Mutating a minibinder against 4-hydroxy-tetrahydrodipicolinate reductase

The target is 4-hydroxy-tetrahydrodipicolinate reductase from a Gammaproteobacteria bacterium: MKYAVIGKGKTGSHIIDLLKERKLSYGVFDSQNTITPEALKDYDVAICFVNAPTFRLLKPILVHSQIPLVIGTTGIEWDESLLSEIKEAKCRWIKSANFSIGINLINEILSNNFSKLKSIYPNYQFKIHEEHHEKKLDAPSGTALRFAEILDHPIEITHTREGDTLGIHSVSLITQDETLTITHKVNNRIVFAEGAVAATYLFNDLEPGIYEFETLINKNT

The starting binder has 91 residues: METIEIFATFPDGSTITVNVTIEDDDDDDDIRLEIDAKFGELSAESLKEILDFAYDEYGDEIDSEELIEFAEEIIEEALEEDAEIKILLVD

Predicted complex (target, then binder):
Amino acid sequence: MKYAVIGKGKTGSHIIDLLKERKLSYGVFDSQNTITPEALKDYDVAICFVNAPTFRLLKPILVHSQIPLVIGTTGIEWDESLLSEIKEAKCRWIKSANFSIGINLINEILSNNFSKLKSIYPNYQFKIHEEHHEKKLDAPSGTALRFAEILDHPIEITHTREGDTLGIHSVSLITQDETLTITHKVNNRIVFAEGAVAATYLFNDLEPGIYEFETLINKNT
Amino acid sequence: METIEIFATFPDGSTITVNVTIEDDDDDDDIRLEIDAKFGELSAESLKEILDFAYDEYGDEIDSEELIEFAEEIIEEALEEDAEIKILLVD
């Protein structure tokens, strides 16, 4: 399997390091290498962690290539028009706001158990808290927004910006009698690259469409 | 500051260069679009229609969203016309 790494930002650099360490075949599209339809045909899968405006400009060439694509870009509006476009073009895209396997397991738990929680705990409330380093500009984080989207419920989201924290996310189920909290802490940014590379093994049995990474990691054989 | 450079050469010899610059300022999310187009003898229908529409619709006031949308349309047209297209991510 040969990997196209699109963009050389923080996560892109960790993906390159991981691919090197594992001795996997790859190329990088950055300021030194142009993206063309012909160049993309030399690759089996692409991993793309660029900003949202850049992703929108790359979308037509990525769709045209039909390359299986792992997308870590946040801020993309995944509306029905885009979903239909990708399916009609016979593309297979896997996306996540956070490619940590741990976060995606939490997302899967929240997604699959929400209806059961409504029937069991009619008076429950959810709270979401996230902590990041002082220089993180966006709040709430994309991961926290994804938790809120999955729960589809009026939810208080709080945040702190402090020190060198790489990312801490908590979701709490609160009743009068108990509190259940699930917490995820990033110790090393390599976890995002590990998840993105792991996602590349999930394309073989996929029909055309756009998929959340969390829905695929719990798929039964 | 990030710049995406798009180069397309159409079968009739027409060329287009699109530079999209995204300025990373906290209070300003400005996107500048520079288009430099040279038309071949008969390529005007597809590419010129896109550029004429942009000038007619947005000539004096165009926001960042519309700029990205037109850059997307130019890339889509280049792909549909089997133009030789190159995209460079410039840091």

The site combines a target loop, D30 to T36, with a helical stretch, A52 to H64, that carries nonpolar P53, L57, L58, P60 and I61 beside positively charged R56 and K59. The binder meets it mainly through its second helix and fourth strand. All structures and outcomes here are computed rather than measured.

Would you expect E to F at position 65 and L to W at position 88 to loosen the binder's hold? E65 forms a salt bridge with target R56, and L88 rests on target S31 and T34.

Prediction: Yes, it loosens greatly. F65 finds no stable partner and W88 keeps only T34, so lost charge pairing and poorer loop packing may both contribute.

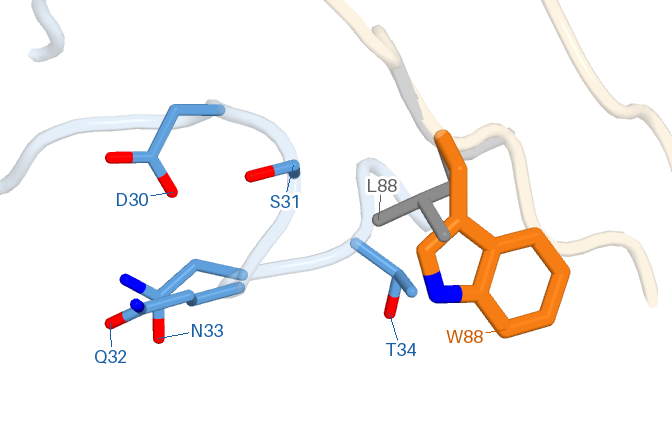
L to W at position 88 near target D30 to T34, with the old side chain gray, the new one orange and target residues blue. Dashes in these pictures mark polar contacts in a single prediction; only those that persist from model to model count as bonds in the text.

Suppose D to N at position 26 and E to Q at position 69 are present. Would the binder be poorer? D26 has no lasting target contact, and E69 grazes target R56.

Prediction: No, about as good as before. N26 brushes target L137 and Q69 leaves R56, suggesting that neither charge matters much.

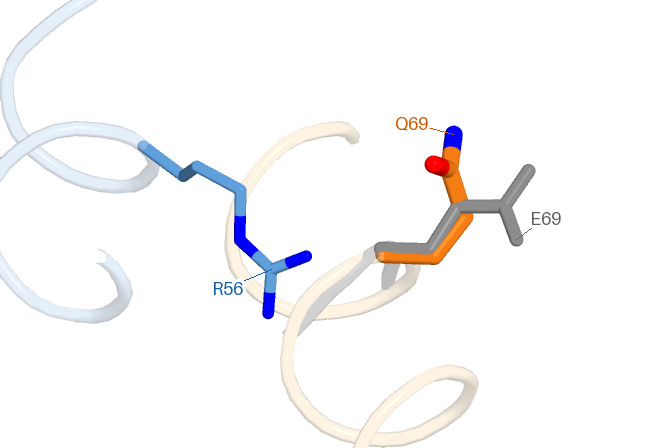
E to Q at position 69, beside target R56.

Should V to R at position 20 and E to H at position 76 go into affinity maturation? V20 touches target L57, while E76 meets target P60 near like-charged target E85.

Prediction: No; they seem to undermine binding severely. No reliable bound arrangement emerges, perhaps because arginine brings bulk and charge to a nonpolar contact.

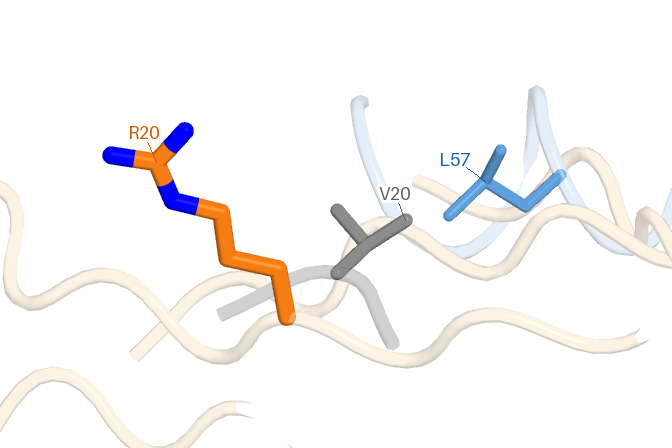
V to R at position 20, overlaid on the earlier pose beside target L57.

How would E to D at position 23 and K to P at position 86 change the interaction? E23 has no regular target partner, and K86 lies against target T34 and T36.

Prediction: They would weaken it greatly, leaving the binder's placement uncertain. Proline restricts the backbone and lacks an amide hydrogen, so it may distort the strand that pairs with the target loop.

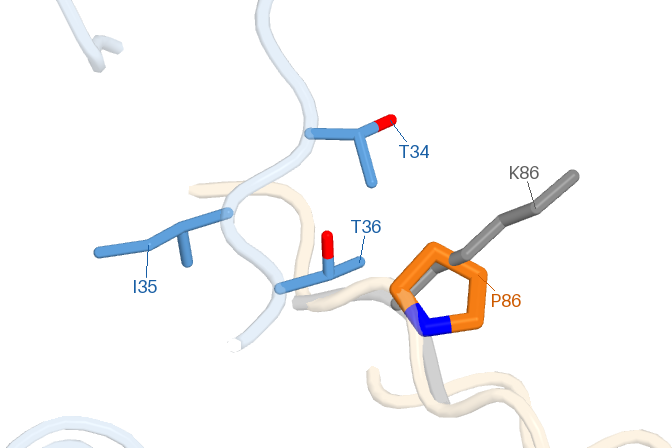
K to P at position 86, beside target T34, I35 and T36.

How does a candidate with E to F at position 72 and I to M at position 87 compare with the running best? E72 pairs with target R56. I87 shares a backbone hydrogen bond with target I35 and contacts target L58 and I61.

Prediction: It probably matches it. F72 lies across target R56, K59 and P60, and M87 adds target L57. Binder E69 takes over the salt bridging to R56 from E65 and E72, so gains may offset losses.

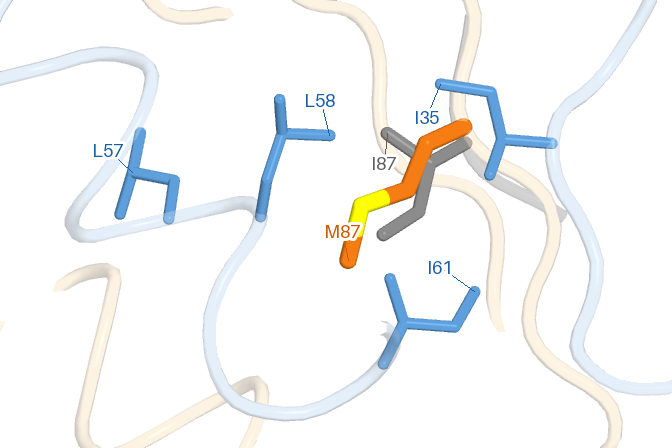
I to M at position 87, among target I35, L57, L58 and I61.

Does K to I at position 86 with I to L at position 87 enhance binding? K86 touches target T34 and T36, and I87 engages target I35, L58 and I61.

Prediction: No, it reduces binding. Both positions keep their partners, but binder L89 loses target L58. The reshaped side chains may disturb neighbouring packing.

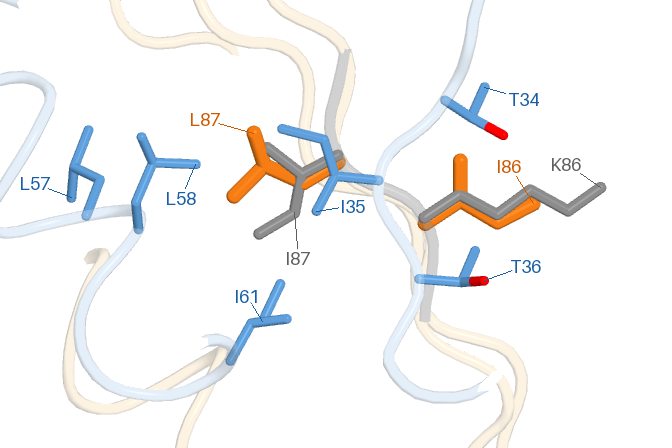
K to I at position 86 and I to L at position 87, near target T34 to T36, L58 and I61.

Would you expect L to H at position 79 and L to T at position 89 to loosen the hold? L79 contacts target P60 and H64. L89 nestles against target I35 and L58, with a backbone hydrogen bond to target S31.

Prediction: Yes, drastically. No convincing complex forms, plausibly because more polar residues replace two leucines on a largely nonpolar surface.

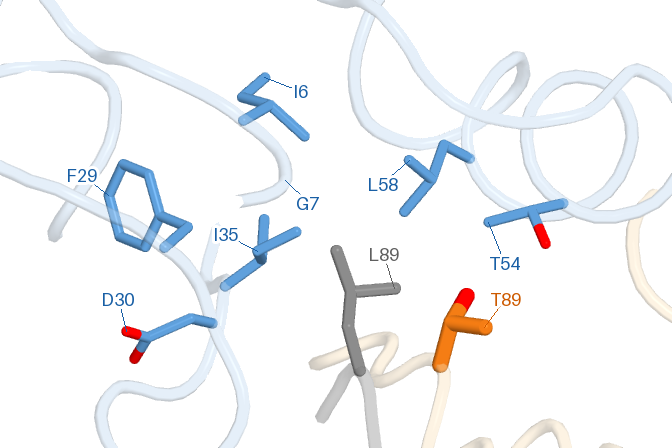
L to T at position 89, overlaid on the earlier pose near target I6, D30, I35 and L58.

Suppose I to F at position 22 and I to D at position 85 are present. Would the binder be poorer? I22 touches target P53, and I85 touches target P37.

Prediction: Yes, much poorer, with no dependable placement. Aspartate suits a proline ring poorly and phenylalanine may crowd its site, so either could be responsible.

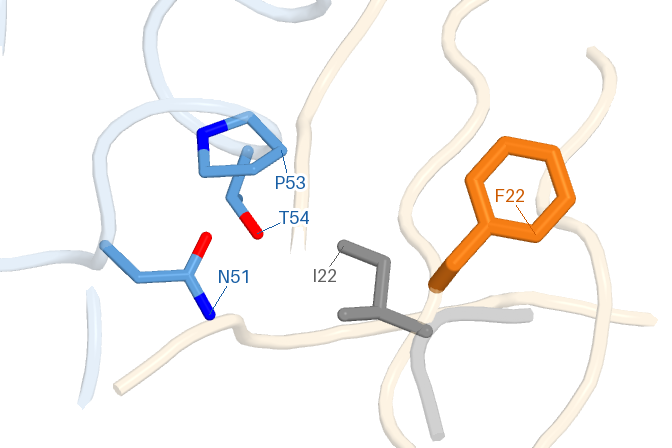
I to F at position 22, overlaid on the earlier pose near target N51, P53 and T54.

Should I to K at position 75 and E to Q at position 76 go into affinity maturation? Both original residues contact target P60, and I75 also reaches target L57.

Prediction: No; they seem to undermine binding badly, and the complex is poorly defined. Burying lysine probably costs more than easing repulsion from target E85 could repay.

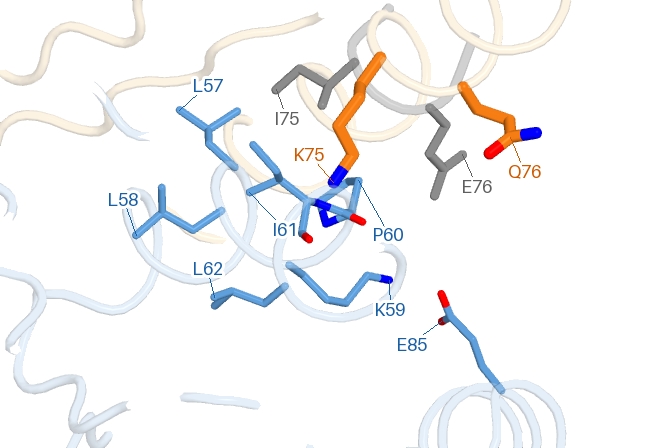
I to K at position 75 and E to Q at position 76, overlaid on the earlier pose near target L57, P60 and E85.

How would I to V at position 4 and K to G at position 86 change the interaction? I4 sits against target T54 and L57, and K86 against target T34 and T36.

Prediction: They would strengthen it, and this candidate becomes the running best. V4 keeps both partners, G86 only skims the loop, and binder I22 gains target T54. Smaller side chains may let the binder settle differently, though the contacts do not clearly explain the gain.

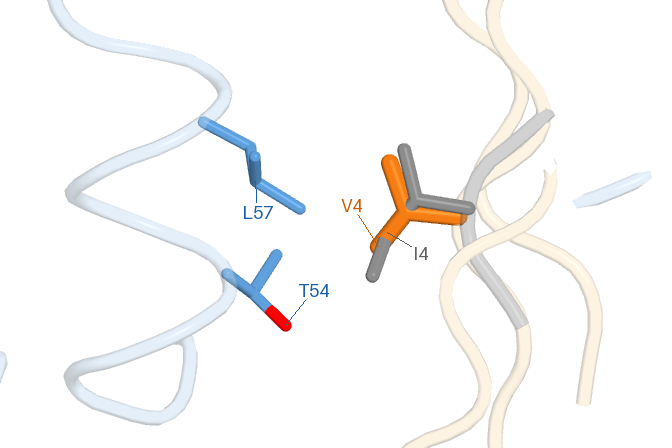
I to V at position 4, beside target T54 and L57.

How does adding I to N at position 22 and L to F at position 79 compare with the running best? I22 now contacts target P53 and T54, and L79 contacts target P60, I61 and H64.

Prediction: The candidate probably underperforms it. F79 adds target P37, but N22 disengages and binder I68, E76 and I85 each lose packing. These losses may outweigh the ring's extra reach.

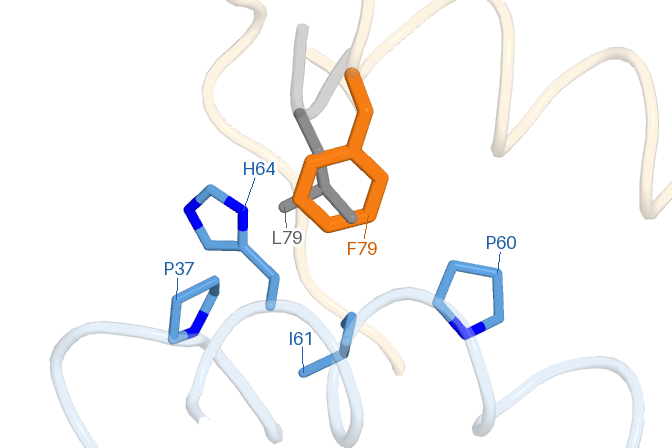
L to F at position 79, among target P37, P60, I61 and H64.

Does E to T at position 72 with I to D at position 87 enhance binding? E72 pairs with target R56, while I87 bonds to the backbone of target I35 and covers target L58 and I61.

Prediction: No, it sharply reduces binding, and no trustworthy pose remains. The pair removes a salt bridge and likely forces a charge into a hydrophobic patch.

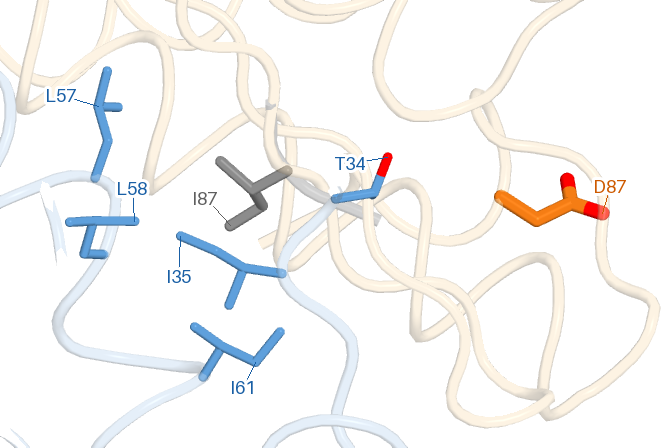
I to D at position 87, overlaid on the earlier pose near target I35, L58 and I61.

Would you expect I to M at position 87 and L to H at position 88 to loosen the hold? I87 engages target I35, L58 and I61, and L88 touches target S31 and T34.

Prediction: Yes, it loosens. M87 again adds target L57, while H88 hydrogen-bonds to T34 but loses S31. Since methionine appears in an earlier neutral candidate, histidine is the likelier cause, though it is never tested alone.

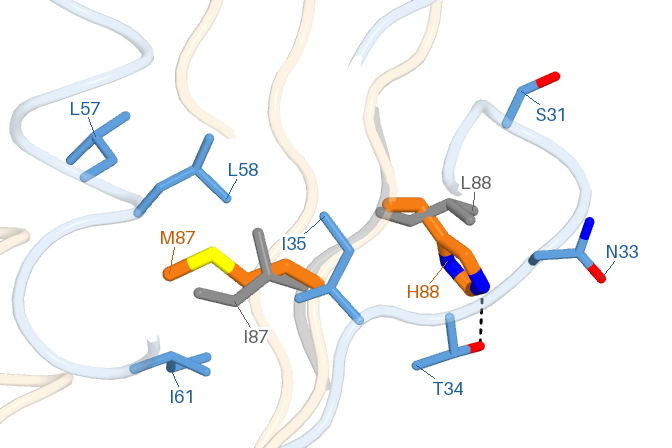
I to M at position 87 and L to H at position 88, near target S31, T34, L57 and L58.

Suppose D to N at position 28 and I to V at position 68 are present. Would the binder be poorer? D28 lacks a steady target partner, and I68 touches target R56 and L57.

Prediction: No, about as good as before. N28 stays uninvolved and V68 keeps both partners, so a smaller nonpolar residue apparently suffices.

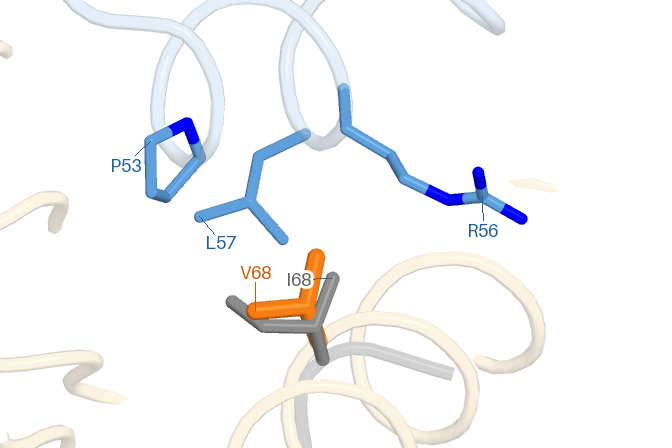
I to V at position 68, beside target P53, R56 and L57.

Should D to Y at position 29 and I to V at position 75 go into affinity maturation? D29 makes no consistent target contact, and I75 rests on target L57 and P60.

Prediction: Yes; they seem to boost binding, and both join the running best. Y29 lies against target N51 and P53, while V75 keeps only P60. Binder I68 gains P53, and binder E72 gains a salt bridge to target K59. The added aromatic surface plausibly helps, but the two mutations' effects cannot be separated.

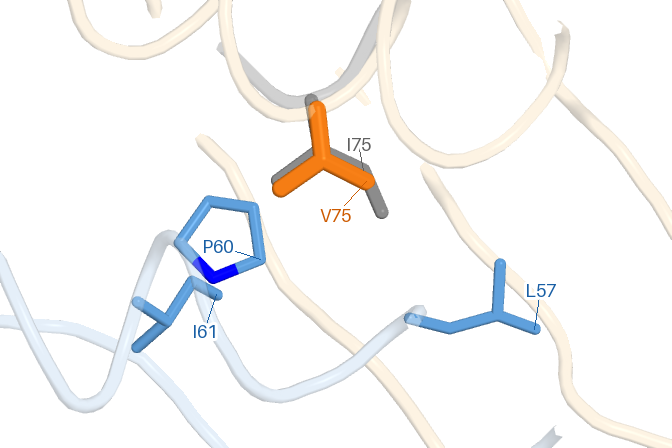
I to V at position 75, beside target L57, P60 and I61.

How would E to Q at position 2 and I to L at position 68 change the interaction? E2 hydrogen-bonds to target N51, and I68 contacts target P53, R56 and L57.

Prediction: They likely wouldn't change it. Q2 only brushes target N51 and T54, and L68 loses R56 but retains the nonpolar contacts, which may be enough.

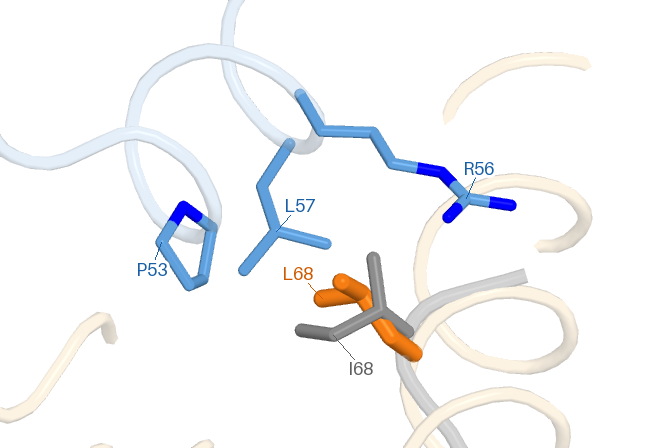
I to L at position 68, beside target P53, R56 and L57.

Does E to Q at position 2 with F to L at position 70 enhance binding? E2 bonds to target N51, and F70 has no stable target contact.

Prediction: No, binding is essentially unaltered. L70 remains outside the interface and Q2 again gives up the hydrogen bond, suggesting that this bond contributes little.

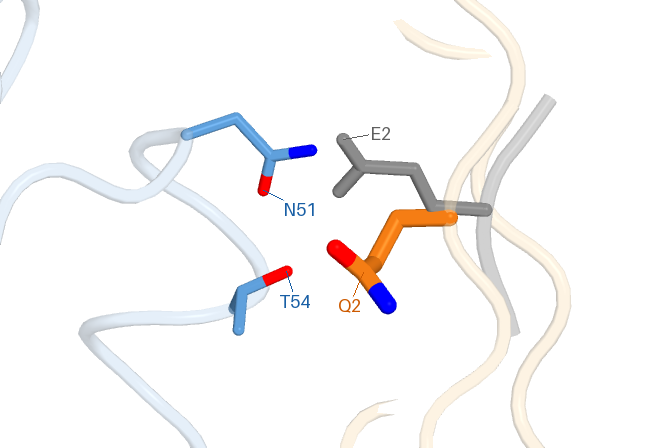
E to Q at position 2, beside target N51 and T54.

The best design overall carries I to V at position 4, D to Y at position 29, I to V at position 75 and K to G at position 86. It is predicted to bind far better than the start, with a confidently modelled interface: METVEIFATFPDGSTITVNVTIEDDDDDYDIRLEIDAKFGELSAESLKEILDFAYDEYGDEIDSEELIEFAEEIVEEALEEDAEIGILLVD

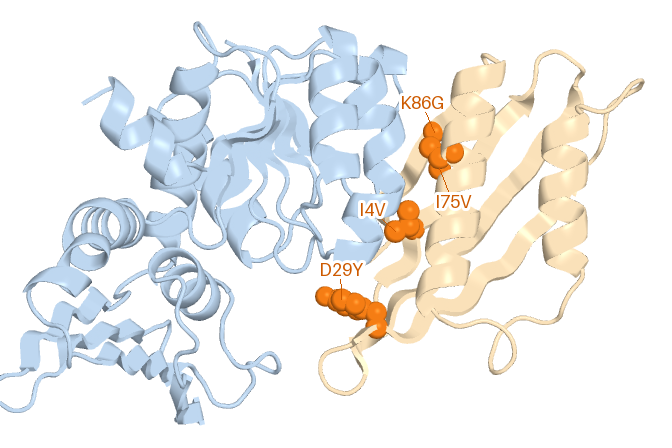
The final complex, with the target pale blue, the binder pale orange and side chains that differ from the start as orange spheres.

The predictions favor a binder strand whose backbone pairs with target S31 and I35, with nonpolar I85, I87, L88 and L89 lining the loop and nearby helical surface. They also favor hydrophobic side chains at binder positions 4, 20, 22, 68, 75 and 79 over target P53, L57 and P60, with acidic residues facing target R56 and K59. Valine at positions 4 and 75, tyrosine at 29 and glycine at 86 are favored as parts of pairs. The changes to avoid, judging from paired mutations, are charged or polar residues at the hydrophobic contacts, proline in the pairing strand, and tryptophan or histidine at position 88.